# Reading an acetyltransferase surface through a minibinder

The surface we followed belonged to an acetyltransferase: a stretch of strands, with neighbouring helices and loops, where aromatic side chains lay among charged ones. A 66-residue minibinder covered it with two helices and a tail.

The target: MNGTASIDARLAVRAYRPSDCAACALIYVRARIVAFPWRPATSFALADFERDSQDESVLVAERDGQVVGLLSVCPDERFIHLLFVDPDHHRTGVGRRLLAHALEALGPRVWLKCQQKNLPALAFYRSQGWSVTPGGADEVGPWSYVASPAANVAQP

The starting binder: SAKERKRRLRKAFVEYMDMIDSLERLERLAEGNPELQEEYRELKAEAEELYNRIVAEDDGGDDPPQ

Structure prediction before any mutation:
């Protein structure tokens, strides 16, 4: 092993293809059921992914030929609209890898909105040095702006 | 339109992030320099005003939070 991980040991992030639609739709349902327990599971439909990612740039994370995560962004506003990982692959580095790709592609900073009650997601972002700043409130409750750290701040 | 308002608010937040980055740099450079300290205070006030306008307008409905 010369420093190149085998395909079984390595995540790859790549552009979305139409053939990924069924996998992404399923991840989007399964991941939201876990992430948003305050919403009824019946409120998440397979059709939601295509609707919610329309006209956006979509990347997928692939492990061993299987799509295991998705990222949908609005590049002109450096905004992450959707970031979801299949629950069976949580805490295996998929979300971190997708975020790293977003920062490389969109930098110097990217951002998203996160419900304040979504404590696991906020903990994930804070652990990577992301800032959390109060936003507004919707029918679910108060939410925050979440932004990546300044990418290239020179220290005097 | 709702789409246009959403894009405008997103772009305003990008501008806010850029102002915060400039403030962080300016704060470090301003130690011992009254002119830079005044520039820091002025930019900070502008950033706070922009943030307050963004939050007042952004209800999150069209861009649901995660």
């Amino acid at each position: 092993m010369n420093g190149t991980a085998s395909i079984d040991a390595r995540l790859a992030v790549r552009a979305y293809r139409p053939s990924d639609c069924a996998a992404c739709a399923l991840i989007y349902v399964r991941a939201r059921i876990v992430a948003f327990p305050w919403r009824p599971a019946t409120s998440f439909a397979l059709a939601d992914f295509e609707r919610d990612s329309q006209d956006e740039s979509v990347l997928v994370a692939e492990r061993d030929g299987q799509v295991v995560g998705l990222l949908s962004v609005c590049p002109d506003e450096r905004f992450i609209h959707l970031l979801f990982v299949d629950p069976d692959h949580h805490r295996t580095g998929v979300g971190r890898r997708l975020l790293a790709h977003a920062l490389e592609a969109l930098g110097p900073r990217v951002w998203l909105k996160c419900q304040q009650k979504n404590l696991p997601a906020l903990a994930f972002y804070r652990s990577q040095g992301w800032s959390v700043t109060p936003g507004g409130a919707d029918e679910v409750g108060p939410w925050s702006y979440v932004a990546s750290p300044a990418a290239n701040v020179a220290q005097p | 339109s709702a789409k246009e308002r959403k894009r405008r608010l997103r772009k305003a937040f990008v501008e806010y992030m850029d102002m915060i980055d400039s403030l962080e740099r300016l704060e470090r450079l301003a130690e011992g320099n009254p002119e830079l300290q005044e520039e820091y205070r002025e930019l900070k006030a502008e950033a706070e005003e922009l943030y307050n306008r963004i939050v007042a307008e952004d209800d999150g409905g069209d861009d649901p939070p995660q």

Nothing was measured in a lab; every structure and outcome came from computer prediction.

The binder's first helix ran past target Glu77, Arg78, Arg109 and Trp111. Its second met target Tyr145, and its tail lay along target Lys113 to Gln115. Each round changed binder residues in the current lead, initially the starting design.

## Arg7Tyr + Arg10Met + Glu24Arg

In summary, this round was a large predicted setback. Both first-helix arginines had formed salt bridges with target Glu77, and their uncharged replacements only packed against it. Binder Arg24 found no steady partner. Lost charge pairing may have contributed.

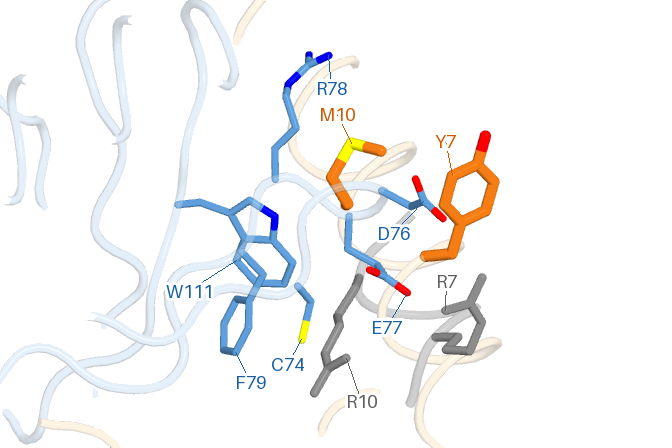
Arg7Tyr and Arg10Met near target Glu77 and Trp111, with old side chains gray, new ones orange and target residues blue. Only one of the repeated predictions is pictured each time, with dashes for its possible hydrogen bonds; the text follows the consensus of the predictions, so the two can differ.

## Arg10Glu + Glu24Leu + Asp63Phe

Let's take these three together: they hurt predicted binding. Binder Glu10 put a negative charge beside target Glu77. In the tail, Phe63 reached target Trp111 but gave up the salt bridge to target Lys113. The extra packing apparently could not compensate.

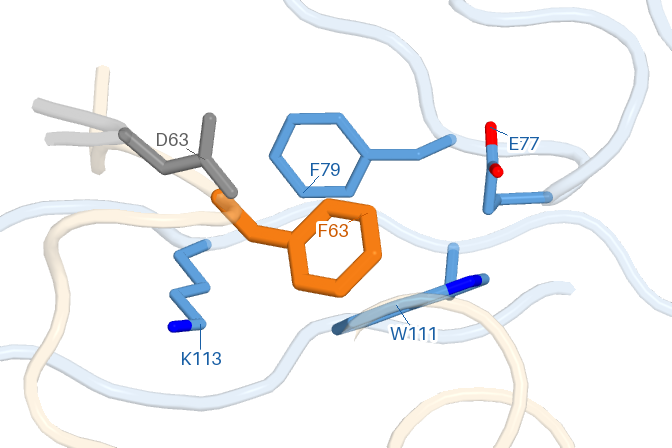
Asp63Phe with target Glu77, Phe79, Trp111 and Lys113.

## Val14Asn + Ile20Tyr + Asp59Met

This mutant was expected to bind less avidly than the current lead. Binder Asn14 added hydrogen bonds to target Trp111 and the Glu77 backbone, while Tyr20 and Met59 lost glancing contacts. Those shifts did not clearly explain the decline.

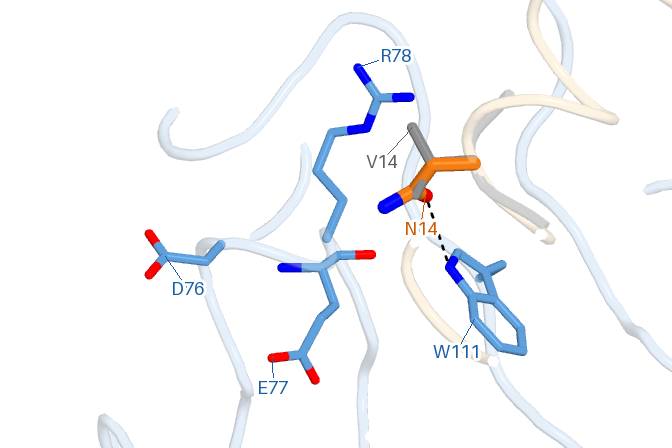
Val14Asn with target Glu77, Arg78 and Trp111.

## Val14Ser + Glu24Leu

For this variant, predicted affinity stayed about level. The binder's valine had simply rested on target Glu77; serine hydrogen-bonded with target Glu77, Arg78 and Trp111. Binder Leu24 reached target Val153, but Arg10 lost its salt bridge, perhaps offsetting the gains. We kept the starting design.

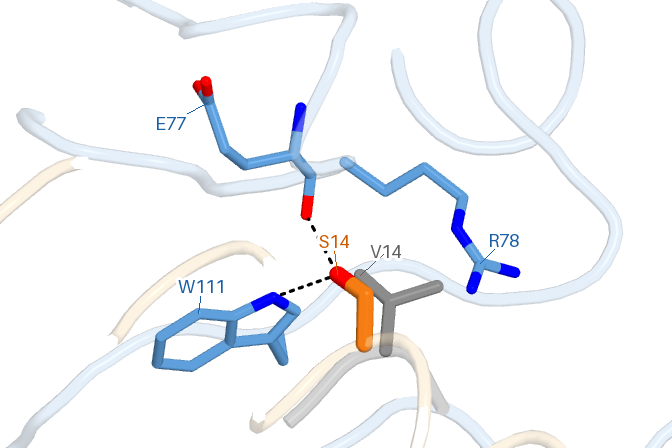
Val14Ser with target Glu77, Arg78 and Trp111.

## Arg10Gln + Phe13Tyr + Asp21Ala

The verdict here was a large predicted setback. The model could not place the binder reliably, leaving no new contacts to read. The changes had removed the first helix's charged partners for target Glu77 and Arg109, and added a hydroxyl to the ring facing target Trp111 and Tyr145.

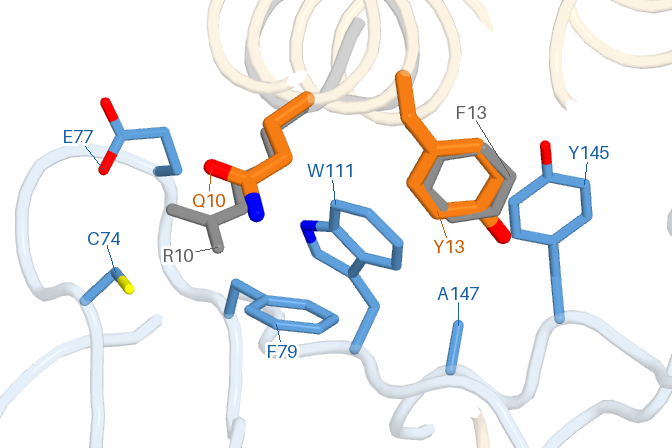
Arg10Gln and Phe13Tyr with target Glu77, Phe79, Trp111 and Tyr145.

## Arg28Leu + Gln66Trp

Now for this pair, which left predicted binding essentially unchanged. Binder position 28 had no steady contact either way. At the tail's tip, Trp66 traded a hydrogen bond to target Tyr125 for packing on target Phe36 and Phe84, possibly an even exchange. Neither change was kept.

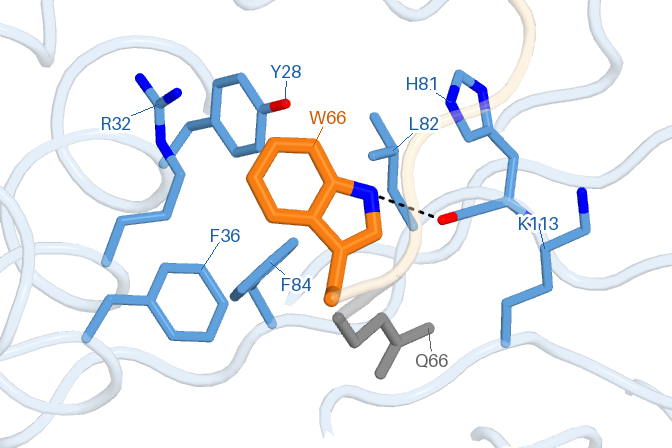
Gln66Trp with target Phe36, His81, Phe84 and Lys113.

## Lys11Leu + Val14Ser + Asp59Pro

This mutant was predicted to bind more avidly, and it became the current lead. Binder Leu11 settled against target Glu77, which lysine had only grazed. Ser14 again made its hydrogen bonds, and Arg10 again lost its salt bridge. Pro59 remained peripheral but may have stiffened the tail. Serine had already appeared in a neutral pair, so we could not credit it alone.

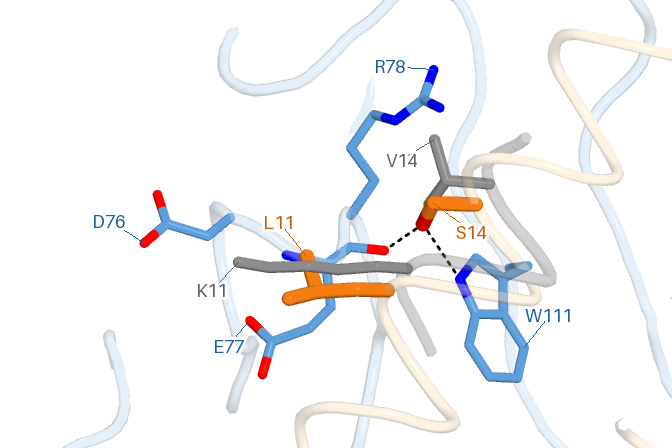
Val14Ser and Lys11Leu with target Glu77, Arg78 and Trp111.

## Leu11Lys + Ile54Val + Gly60Ser

Computed affinity fell for this variant. Restoring the binder's lysine loosened the packing on target Glu77, while Val54 and Ser60 stayed at the margins. Losing leucine's contact, or glycine's flexibility in the tail, could have mattered.

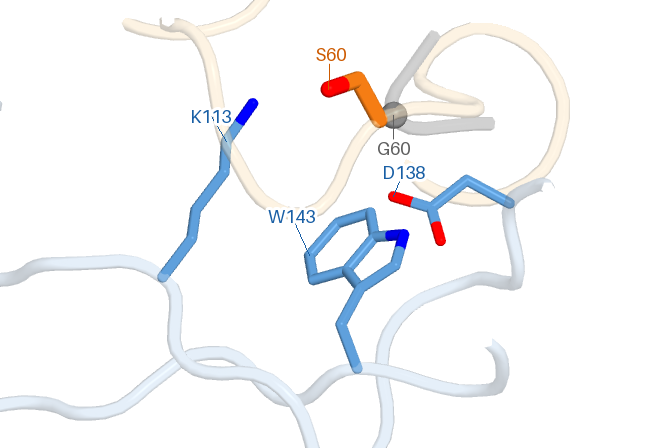
Gly60Ser with target Lys113, Asp138 and Trp143.

## Leu11Lys + Tyr51Lys

In short, this was a large predicted setback. On the second helix, Lys51 kept tyrosine's hydrogen bond to the target's Pro134 backbone but lost the packing on target Tyr145. Binder Lys11 still rested on target Glu77, yet Arg7 lost its salt bridges to target Asp76 and Glu77. Both helices had given something up.

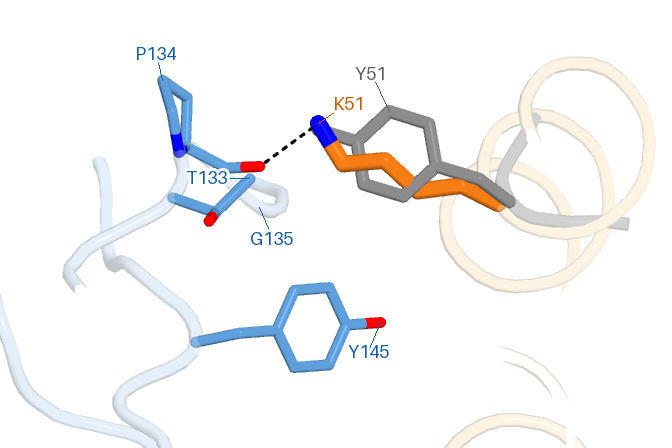
Tyr51Lys with target Thr133, Pro134 and Tyr145.

## Arg7His + Phe13Val

Let's turn to this pair, which badly hurt predicted binding. Binder His7 offered one hydrogen bond where arginine had paired with two target acids, although Arg10 regained its bridge. Val13 still touched target Trp111 and Tyr145, presumably covering them less fully than phenylalanine.

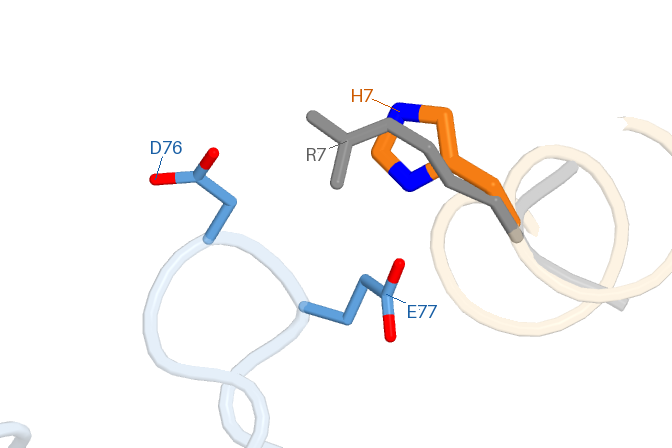
Arg7His with target Asp76 and Glu77.

## Arg10Gln + Asp21Phe + Val55Ile

This mutant was expected to bind far less avidly than the current lead. Binder Gln10 and Ile55 kept their predecessors' packing partners, but Phe21 left target Arg109 for Ala150, forfeiting a salt bridge. Binder Ser14 also lost its bond to target Trp111, and Asp63 its bridge to target Lys113, suggesting that the disturbance had spread.

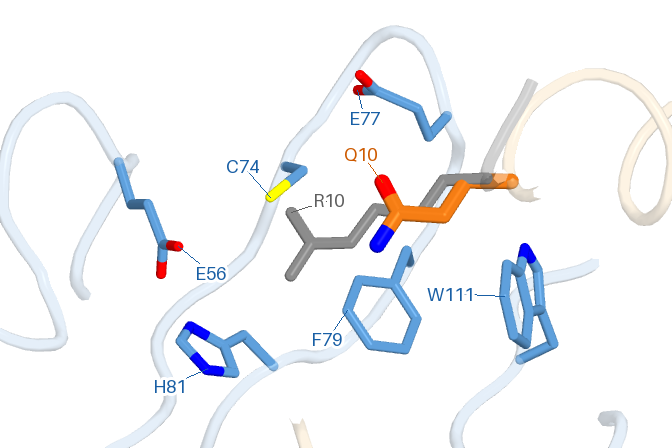
Arg10Gln with target Glu77, Phe79 and Trp111.

## Glu24Leu + Pro64Ile

For this variant, predicted affinity rose, giving us a new current lead. Binder Pro64 had lacked a steady partner; isoleucine nestled against target Lys113, Cys114, Gln115 and Trp143. Binder Pro65 moved over to target Phe36, Leu82 and Phe84, Leu24 met target Val153, and Arg10 recovered its salt bridge. Since Leu24 had featured in a neutral round, the reseated tail seemed the likelier cause, though it was not tested alone.

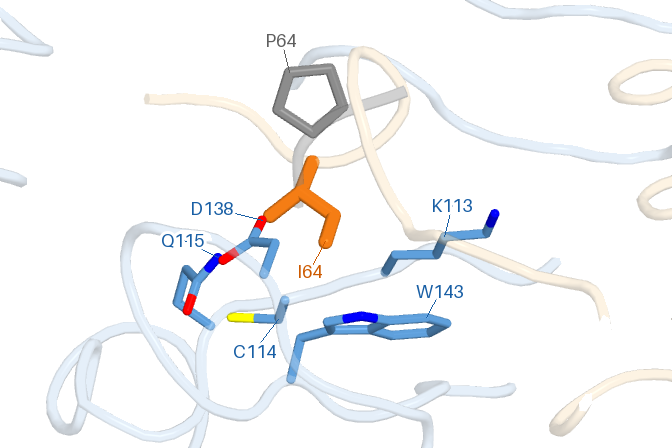
Pro64Ile with target Lys113, Cys114, Gln115 and Trp143.

## Tyr51Lys + Pro59Asp + Gln66Phe

Taken together, these were a predicted setback. This time binder Lys51 kept both of tyrosine's partners, and Asp59 stayed peripheral. Phe66 exchanged a backbone hydrogen bond to target Arg39 for packing on target Phe36, Arg39 and Val140. The contacts left the cause unclear.

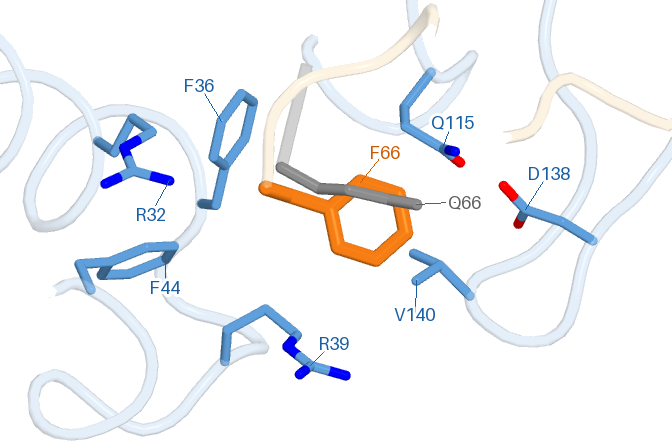
Gln66Phe with target Phe36, Arg39 and Val140.

## Tyr51Lys + Ile64Pro

Consider this pair next: it sharply weakened modelled binding. Binder Lys51 again held its contacts, but Pro64 only brushed target Lys113, and the tail lost hydrogen bonds to target Tyr145 and His81. The steeper fall than in the previous round supported a role for isoleucine in seating the tail.

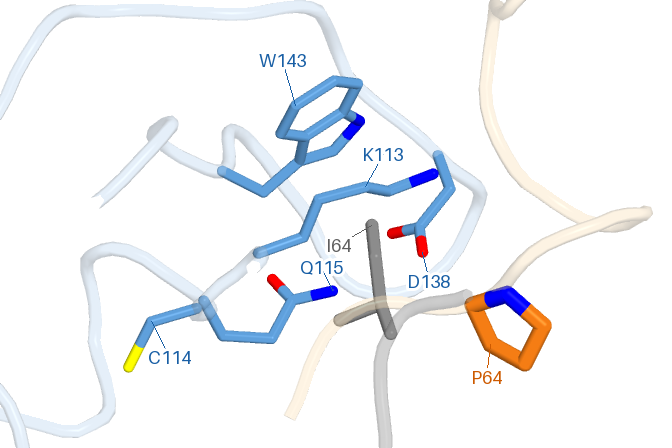
Ile64Pro with target Lys113, Cys114, Gln115 and Trp143.

## Asp58Ser + Pro59Leu + Gly60Glu

This mutant was predicted to bind less avidly than the current lead. Binder Asp58 had tied together target Lys113, Trp143 and Tyr145; the shorter, uncharged serine bonded instead to the target's Gly135 backbone. Binder Leu59 met target Gly136, Glu60 found no lasting partner, and the whole binder shifted, as though an anchor had been released.

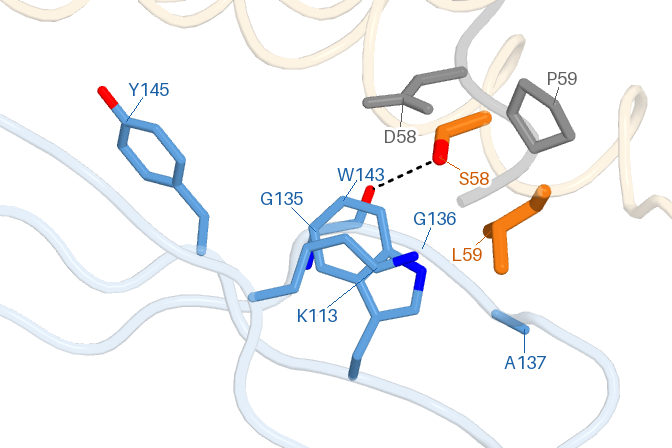
Asp58Ser and Pro59Leu with target Lys113, Gly135, Gly136, Trp143 and Tyr145.

## Tyr51Val + Pro59Gln + Ile64Met

Predicted affinity fell steeply for this variant. Binder Val51 lost both of tyrosine's contacts, probably for lack of reach, and Gln59 remained marginal. Met64 kept only target Gln115 among isoleucine's partners, hinting that shape mattered there as well as hydrophobicity.

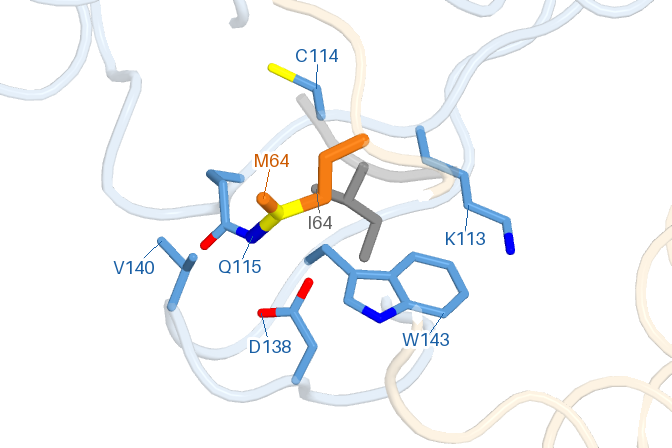
Ile64Met with target Lys113, Cys114, Gln115 and Trp143.

## Tyr51Phe + Pro65Asp

The summary here was a predicted setback. Binder Phe51 stayed on target Tyr145 but, lacking a hydroxyl, lost the bond to target Pro134. Binder Asp65 left target Phe36, Leu82 and Phe84, plausibly a poor home for a charge, and made a backbone bond with target Lys113.

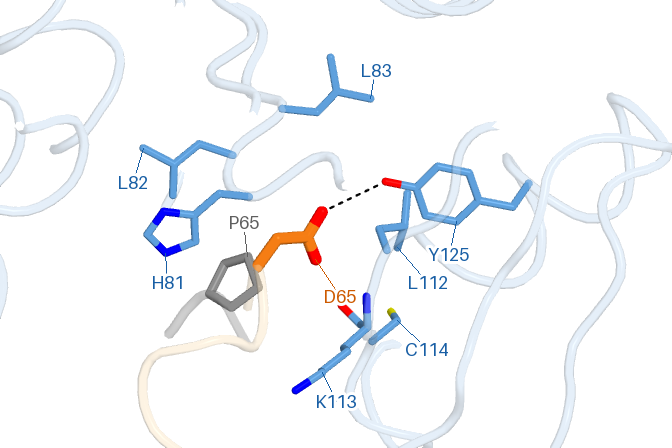
Pro65Asp with target His81, Leu82 and Lys113.

## Asp21Leu + Gln66Met

Let's look at these two, which greatly hurt predicted binding. No reliable arrangement of the complex emerged. Leucine could not replace the binder's salt bridge to target Arg109, and since other bulky residues at binder position 66 had been less disruptive, suspicion fell on Asp21Leu.

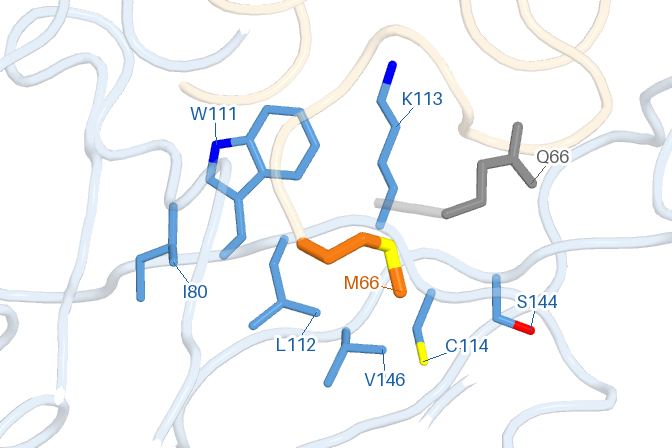
Gln66Met laid onto the earlier design's pose, with target Trp111, Lys113 and Cys114.

## What this target wanted

The best design carried Lys11Leu + Val14Ser + Glu24Leu + Asp59Pro + Pro64Ile. It was predicted to bind far better than the start, with a confidently modelled interface.

Its sequence: SAKERKRRLRLAFSEYMDMIDSLLRLERLAEGNPELQEEYRELKAEAEELYNRIVAEDPGGDDIPQ

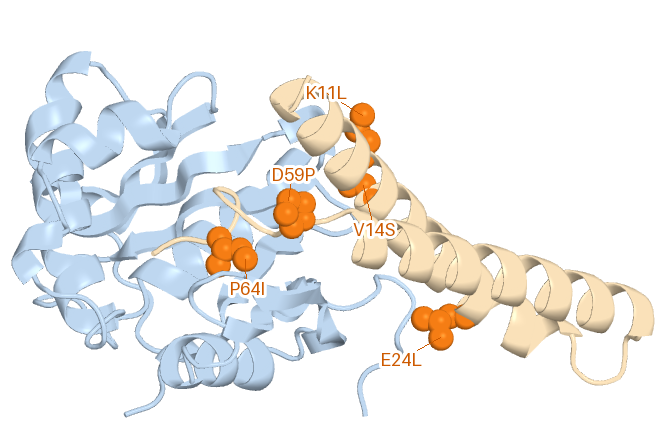
The final complex, with the target pale blue, the binder pale orange and the changed side chains as orange spheres.

Because changes always came in groups, these preferences remained inferences. On the binder's first helix, the predictions favored arginines at 7 and 10 facing the target's acidic Asp76 and Glu77, and aspartates at 18 and 21 opposite target Arg78 and Arg109. Between them, they favored leucine at 11, phenylalanine at 13 against target Trp111 and Tyr145, and a small hydrogen-bonding serine at 14.

On the second helix, they favored Tyr51, with both ring and hydroxyl. In the tail, they favored Asp58 and Asp63 around target Lys113, a branched hydrophobic Ile64 beside target Trp143, and Pro65 on the target's Phe36, Leu82 and Phe84 patch.

The things to avoid, in these predictions, were trading salt bridges for nonpolar bulk, especially at binder Asp21, shrinking the aromatic side chains at 13 and 51, and unseating the tail.